# Nanobody mutations against a winged helix-turn-helix regulator

The target is a winged helix-turn-helix transcriptional regulator from an Actinomycetes bacterium, possibly a single domain of it.

Target sequence: MGDPSRLRILELLRGEGELAVGDLVARLGLAQPKVSNHLACLRWCGFVASRREQRAVYYRIPDKRVVDMLGLAHALLEDNEEHVAACCRIEER

Starting nanobody, numbered sequentially along the chain: EVQLVESGGGLVQAGESLRLSCAASGSISGFDAMGWYRQPPGKQREGVAAIFSEGEIIYAESVKGRFAISKANAKNTVYLQMNSLRPEDTAVYYCKVLYGDDDYWGQGTQVTVSS

Predicted structure:
Amino acid sequence: MGDPSRLRILELLRGEGELAVGDLVARLGLAQPKVSNHLACLRWCGFVASRREQRAVYYRIPDKRVVDMLGLAHALLEDNEEHVAACCRIEER
Amino acid sequence: EVQLVESGGGLVQAGESLRLSCAASGSISGFDAMGWYRQPPGKQREGVAAIFSEGEIIYAESVKGRFAISKANAKNTVYLQMNSLRPEDTAVYYCKVLYGDDDYWGQGTQVTVSS
């Protein structure tokens, strides 16, 4: 089973455009190290980009093709949402 | 500014092993992620393996169980042990680092696996 937190992060960023780490932590109800790890994985796979502004780090989806791919995969494969996020799936060690 | 130096590529036969190294300028404990991408001939770059600052590791499904990523903080180096190599593993392998807001890439090292 995939990690729904990463998908939820992407959906929050789709809807809001850009969010700070603190806003993501508050909305997800997860510990900050957990959220930061999800974001690092999503950054590694190219699904999010970060920018630092003074005391905060903000995240966004930099590539509209990622947004379109998520939407297309959802529409085509209702039971297989993990295909859209397969690159960024992290398994706990 | 991060400089990355890759080594360990080469020509091997299917079923053999190689170990890639990527030495970084500066302390790798300050990086958010460090790892490897590859670009097969005529294809786009694809992720291979990454290790994150908190110790979590990810692998591409195609290499899981065959490749192992590790790091040596004292040497500012990340390694990719590539076992049971297949011809489809043939690619230019790039070290990649996430530091600050930027991605940093090595120059690439060629791995060629012949049958």
């Amino acid at each position: 089973m995939g990690d729904p937190s990463r998908l939820r992060i992407l959906e929050l960023l789709r809807g809001e455009g850009e969010l700070a780490v603190g806003d993501l932590v508050a909305r997800l109800g997860l510990a900050q190290p957990k959220v930061s790890n999800h974001l690092a994985c999503l950054r590694w796979c190219g699904f999010v980009a970060s920018r630092r502004e003074q005391r905060a780090v903000y995240y966004r989806i930099p590539d509209k093709r990622v947004v379109d791919m998520l939407g297309l995969a959802h529409a085509l494969l209702e039971d297989n949402e993990e295909h859209v996020a397969a690159c960024c799936r992290i398994e706990e060690r | 500014e991060v400089q990355l130096v890759e080594s360990g590529g080469g020509l091997v036969q299917a079923g053999e092993s190689l170990r890639l190294s990527c030495a970084a300028s500066g302390s790798i404990s300050g990086f958010d992620a460090m790892g490897w991408y590859r670009q097969p001939p005529g294809k786009q770059r694809e992720g291979v393996a990454a290790i994150f600052s908190e110790g979590e590791i990810i692998y591409a499904e195609s290499v899981k169980g065959r490749f192992a990523i590790s790091k040596a903080n004292a040497k500012n180096t990340v390694y990719l042990q590539m076992n049971s190599l297949r011809p489809e593993d043939t690619a230019v392998y790039y070290c990649k680092v996430l530091y600050g807001d930027d991605d940093y890439w090595g120059q690439g090292t060629q791995v060629t696996v012949s049958s």

All structures and binding effects here, however plausible, are computed rather than measured.

## Step 1: A33T and L98S

Under A33T and L98S, predicted affinity drops sharply, so the starting design remains the running best. Binder A33 (CDR1) originally rests against target W44, and L98 (CDR3) against target R43 and W44. The variant has no reliable docking position, perhaps because polar hydroxyls replace a nonpolar surface around the tryptophan.

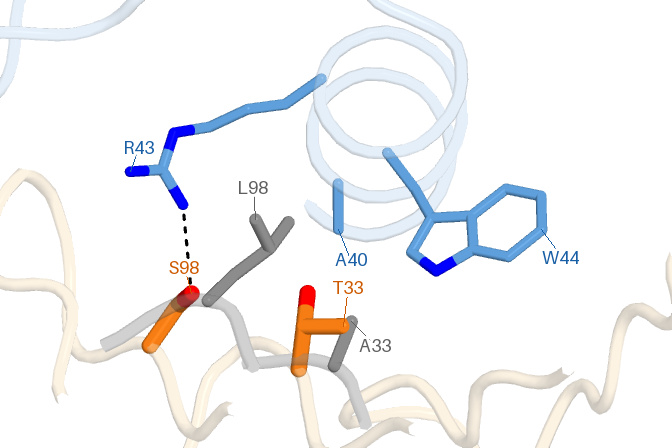
L98S and A33T beside target A40, R43 and W44, with old side chains gray, new ones orange and target residues blue. Dashes in these pictures mark polar contacts in a single prediction; the description keeps to bonds found in a majority of the models.

## Step 2: E56Q and I57N

With E56Q and I57N in CDR2, predicted binding holds about steady, and neither is kept. Binder E56 hydrogen-bonds to target N37, whereas Q56 only grazes R6 and N37. Position 57 has no consistent contact either way. A new backbone hydrogen bond from binder D102 to target R43 may offset the loss.

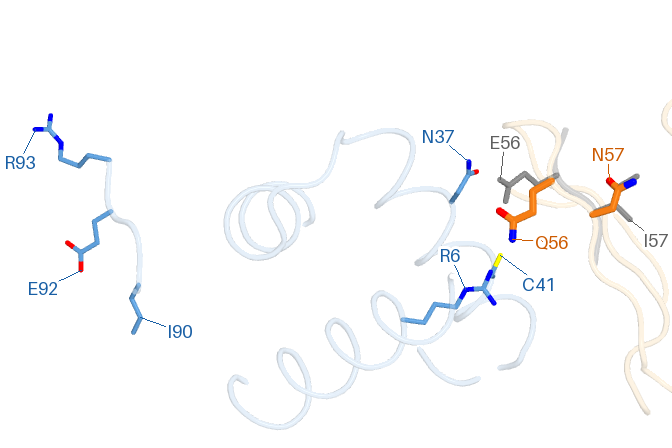
E56Q and I57N with target residues including R6, N37 and C41.

## Step 3: S53A and D101T

Checked computationally, S53A with D101T looks like an upgrade and becomes the running best. In CDR3, D101 hydrogen-bonds to target S50 and the R52 backbone. T101 trades these bonds for packing along S50, R51, R52 and V57, where its methyl group may suit the strand surface. CDR2 position 53 stays out of steady contact, while binder E54 now meets target P33. Neither mutation is tested alone.

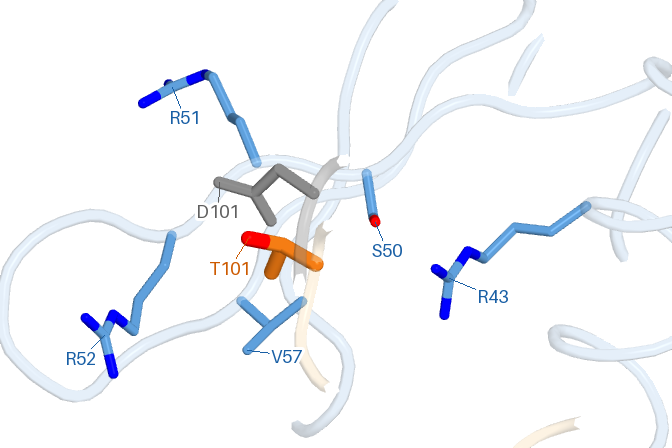
D101T with target R43, S50, R51, R52 and V57.

## Step 4: G35L and I58F

Swapping in G35L and I58F is predicted to leave a far weaker binder, and both are dropped. Binder G35 (CDR1) and I58 (CDR2) each brush target W44. With larger side chains no convincing complex forms, suggesting crowding around the tryptophan.

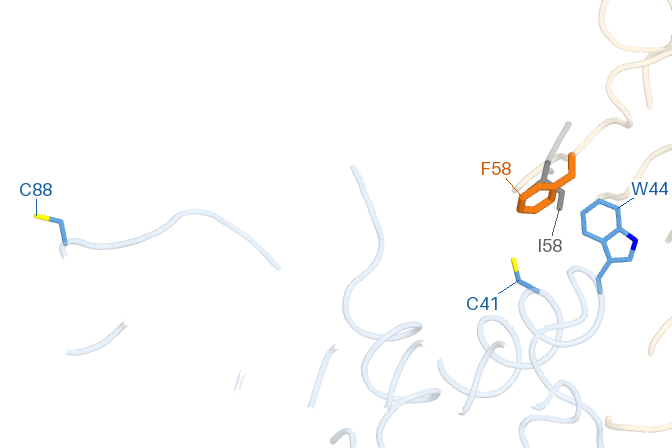
I58F near target C41, W44 and C88.

## Step 5: M34L and E56N

In the M34L and E56N variant, predicted recognition of the target is better, making it the running best. CDR1 position 34 only skims target W44 before and after. N56 keeps the hydrogen bond to target N37 but gives up the salt bridge E56 has by now formed with R6.

Binder E54 gains a backbone hydrogen bond to target N37 and leaves P33, binder D32 loses its salt bridge to target R43, and binder T101 leaves target S50. These mixed changes do not clearly explain the gain.

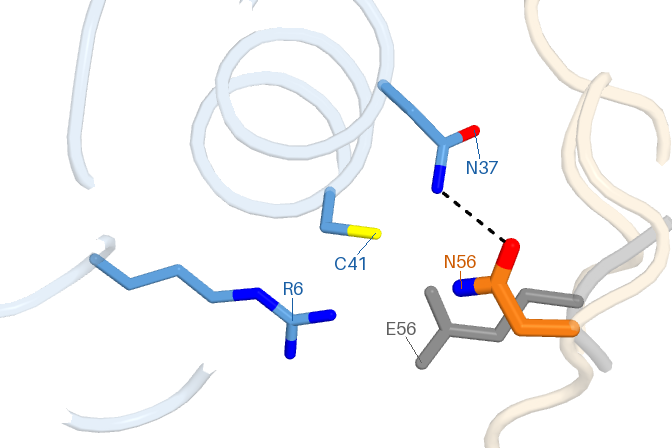
E56N with target R6, N37 and C41.

## Step 6: F52D and G100S

Under F52D and G100S, modelled affinity falls steeply, and the pair is discarded. The F52 ring in CDR2 covers target A40, C41 and W44; the small, charged D52 holds none of them. Binder E54 and N56 also lose their hydrogen bonds to target N37. In CDR3, S100 retains glycine's backbone bond to target R43 and adds a hydrogen bond to target R52, while binder D32 regains its salt bridge. Lost hydrophobic packing probably outweighs these polar gains.

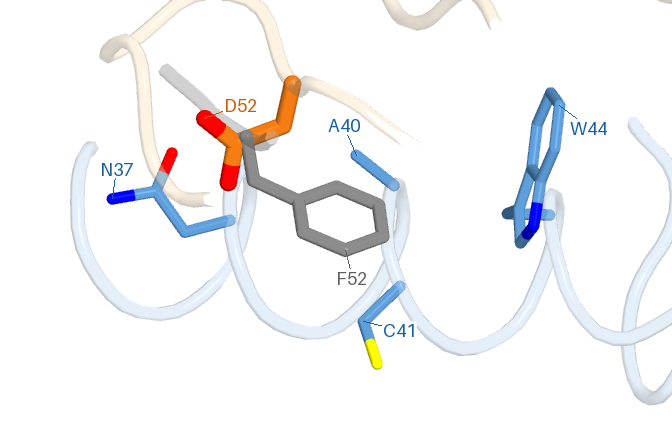
F52D with target N37, A40, C41 and W44.

## Step 7: D32E and F52Y

With D32E and F52Y, predicted binding weakens greatly, so the running best stands. In CDR1, D32 just grazes target A40, while the longer E32 forms a salt bridge with R43. Binder Y52 covers the same patch as phenylalanine. Binder K96 gains a hydrogen bond to the target W44 backbone and binder T101 returns to target S50, but binder E54 loses its backbone bond to target N37. The contacts do not account for so large a decline.

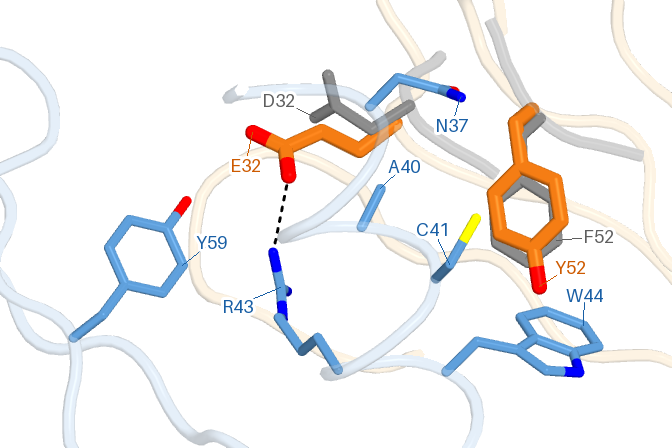
F52Y and D32E with target residues including A40, C41, R43 and W44.

## Step 8: G35A and D103W

In the calculations, G35A with D103W looks like a major downgrade and is not kept. Tryptophan cannot replace the salt bridge from CDR3 D103 to target R43, and alanine adds a methyl group near target W44. Either could explain why no dependable binding mode emerges.

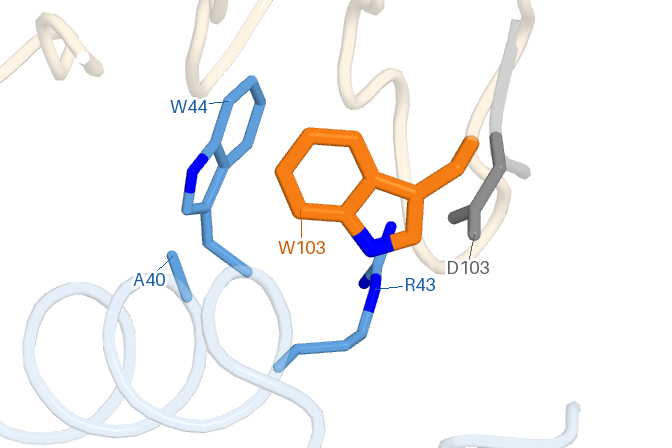
D103W near target A40, R43 and W44, with the variant laid onto the earlier design's pose.

## Step 9: G35S and D103S

Swapping in G35S and D103S is expected to give a much weaker binder, and both are dropped. Even these small side chains leave the nanobody without a settled position. Serine again adds atoms beside target W44 and removes the charge facing R43.

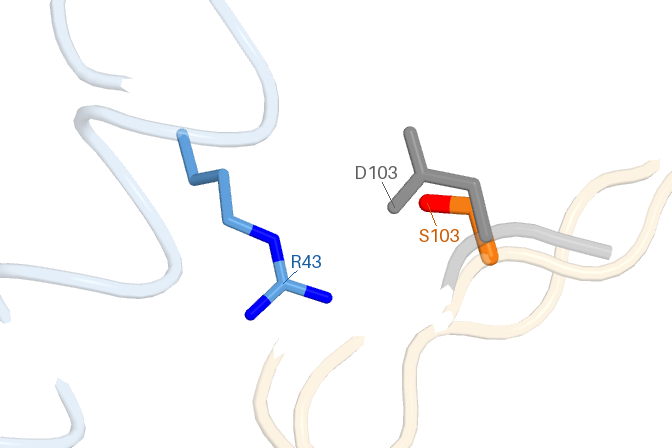
D103S near target R43, with the variant overlaid on the earlier design's pose.

## Step 10: F52D and D103R

In the F52D and D103R variant, computed recognition is far poorer, and the running best is unchanged. The ring over target A40, C41 and W44 disappears, and a positive charge replaces the partner of target R43. No reliable complex results, plausibly through both lost packing and repulsion.

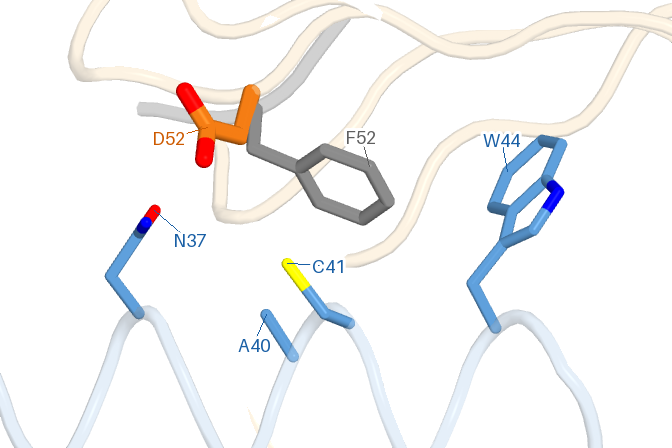
F52D near target N37, A40, C41 and W44, with the variant laid onto the earlier design's pose.

## Step 11: F52M and N56D

Under F52M and N56D, predicted affinity moves downward, so neither is retained. Binder M52 preserves the packing on target A40, C41 and W44 and also reaches N37. Binder D56 keeps the N37 hydrogen bond and adds a salt bridge to target R6, but binder E54 loses its backbone bond to N37. A flexible methionine may fit the patch less well than a flat ring.

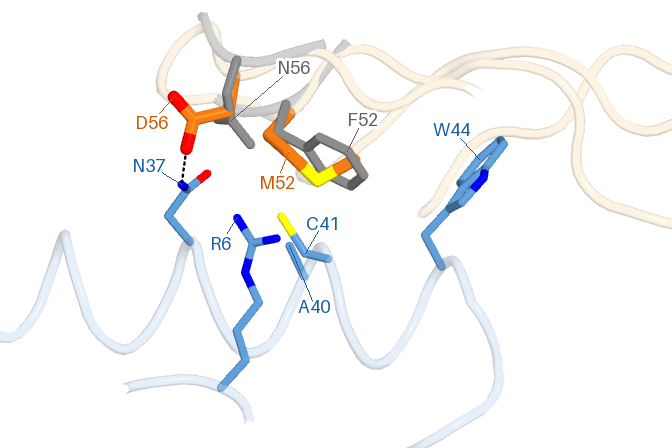
F52M and N56D with target R6, N37, A40, C41 and W44.

## Step 12: A33V and L98Q

With A33V and L98Q, modelled binding weakens drastically, and both are discarded. The original residues lie against target W44, with L98 also on R43, but the variant finds no convincing placement. Valine branches like the threonine of step 1 and glutamine is polar like the serine, so crowding at 33 or polarity at 98 could explain both results.

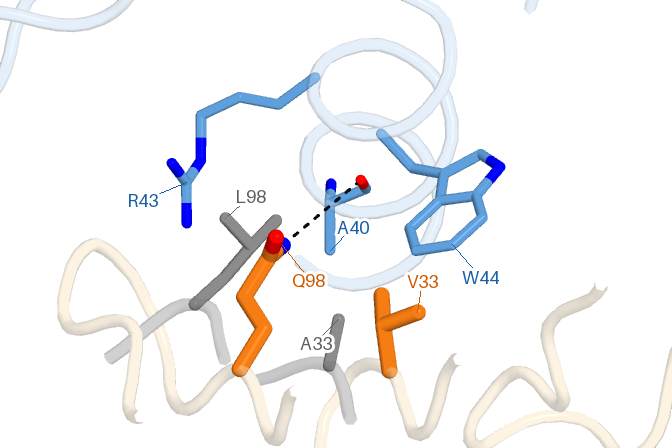
L98Q and A33V with target A40, R43 and W44.

## Step 13: G35W and D103Q

By computation, G35W with D103Q looks like a severe downgrade, leaving the running best in place. A bulky ring replaces the glycine beside target W44, and a neutral amide ends the salt bridge to R43. Docking becomes unreliable, as with every position 35 replacement so far, though each has a partner mutation.

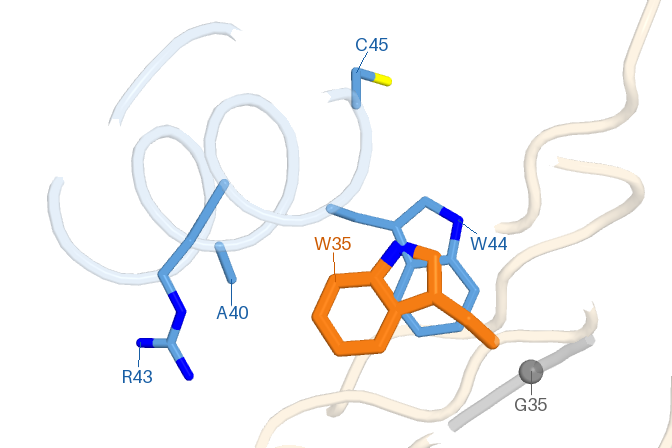
G35W near target A40, R43, W44 and C45, with the variant overlaid on the earlier design's pose.

## Step 14: G30S and E54L

Swapping in G30S and E54L yields a stronger predicted binder, which becomes the running best. In CDR2, L54 gives up glutamate's salt bridge to target K34 but retains the packing on K34 and N37 and the backbone bond to N37. Leucine may suit the lysine's hydrocarbon stem. CDR1 position 30 makes no lasting contact before or after, and binder T101 slips off target R52. The gain belongs to the pair.

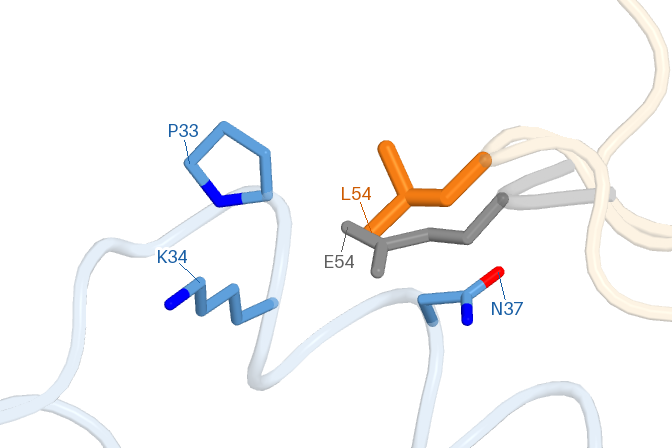
E54L with target P33, K34 and N37.

## Step 15: N56Q and D103I

In the N56Q and D103I variant, predicted recognition is poorer, and neither is carried forward. Binder Q56 still hydrogen-bonds to target N37, but I103 merely brushes target R43, so the lost salt bridge is a likely cause. Binder D102 also loses its backbone bond to R43, and binder L54 leaves target K34. New contacts from binder K96 to the target W44 backbone and binder L98 to target A40 apparently do not compensate.

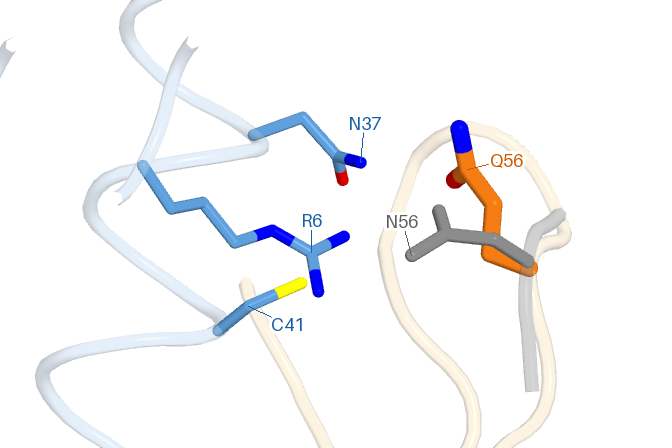
N56Q with target R6, N37 and C41.

## Step 16: L98I and T101R

Under L98I and T101R, computed affinity falls a long way, and both are dropped. Binder I98 still lies against target R43 and W44. R101 keeps the contact with target V57 and makes a backbone hydrogen bond to R43, but brings positive charge close to target R52. Although binder D102 gains a salt bridge to that arginine, binder G100 and D102 lose their backbone bonds to R43, and binder L54 leaves target K34. Repulsion and a rearranged CDR3 are plausible causes.

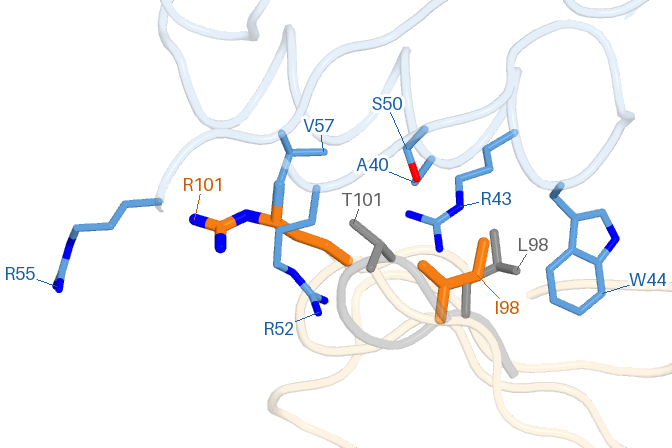
T101R and L98I with target residues including R43, W44, R52 and V57.

## What this target wants from a binder

The overall best is the step 14 design, carrying G30S, M34L, S53A, E54L, E56N and D101T. Its interface is modelled with confidence, and its predicted binding is far better than the start's.

Final sequence: EVQLVESGGGLVQAGESLRLSCAASGSISSFDALGWYRQPPGKQREGVAAIFALGNIIYAESVKGRFAISKANAKNTVYLQMNSLRPEDTAVYYCKVLYGTDDYWGQGTQVTVSS

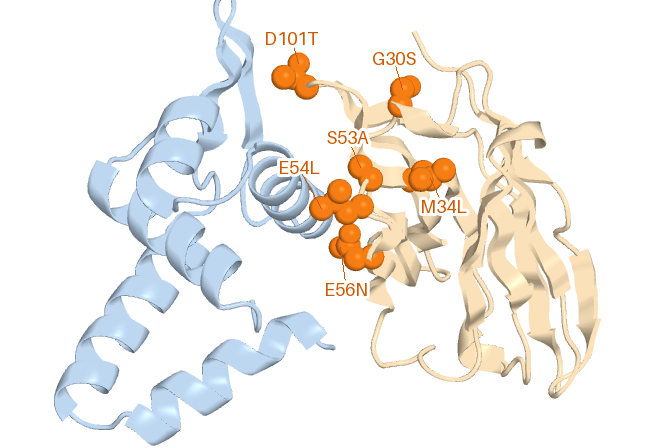
The final complex, with the target pale blue, the binder pale orange and side chains that differ from the start as orange spheres.

The predictions favor a close, largely nonpolar fit around target W44. Binder A33, A50, F52, K96, L98 and framework Y37 surround it, with Y37 also hydrogen-bonding to its backbone. The favored residues are alanine at 33, glycine at 35, leucine at 98 and phenylalanine at 52, which also covers target A40 and C41.

For target R43, they favor an acidic binder D103 and backbone hydrogen bonds from binder G100 and D102. Neutral residues serve at the edges: binder L54 on target K34 and N37, binder N56 bonded to N37, and binder T101 on target V57.

With the caveat that every mutation is tested in a pair, the predictions argue against added bulk at 33 or 35, polar replacements at 52 or 98, loss of the acid at 103, and positive charge near target R43 or R52. Extra salt bridges are no guarantee of better predicted binding.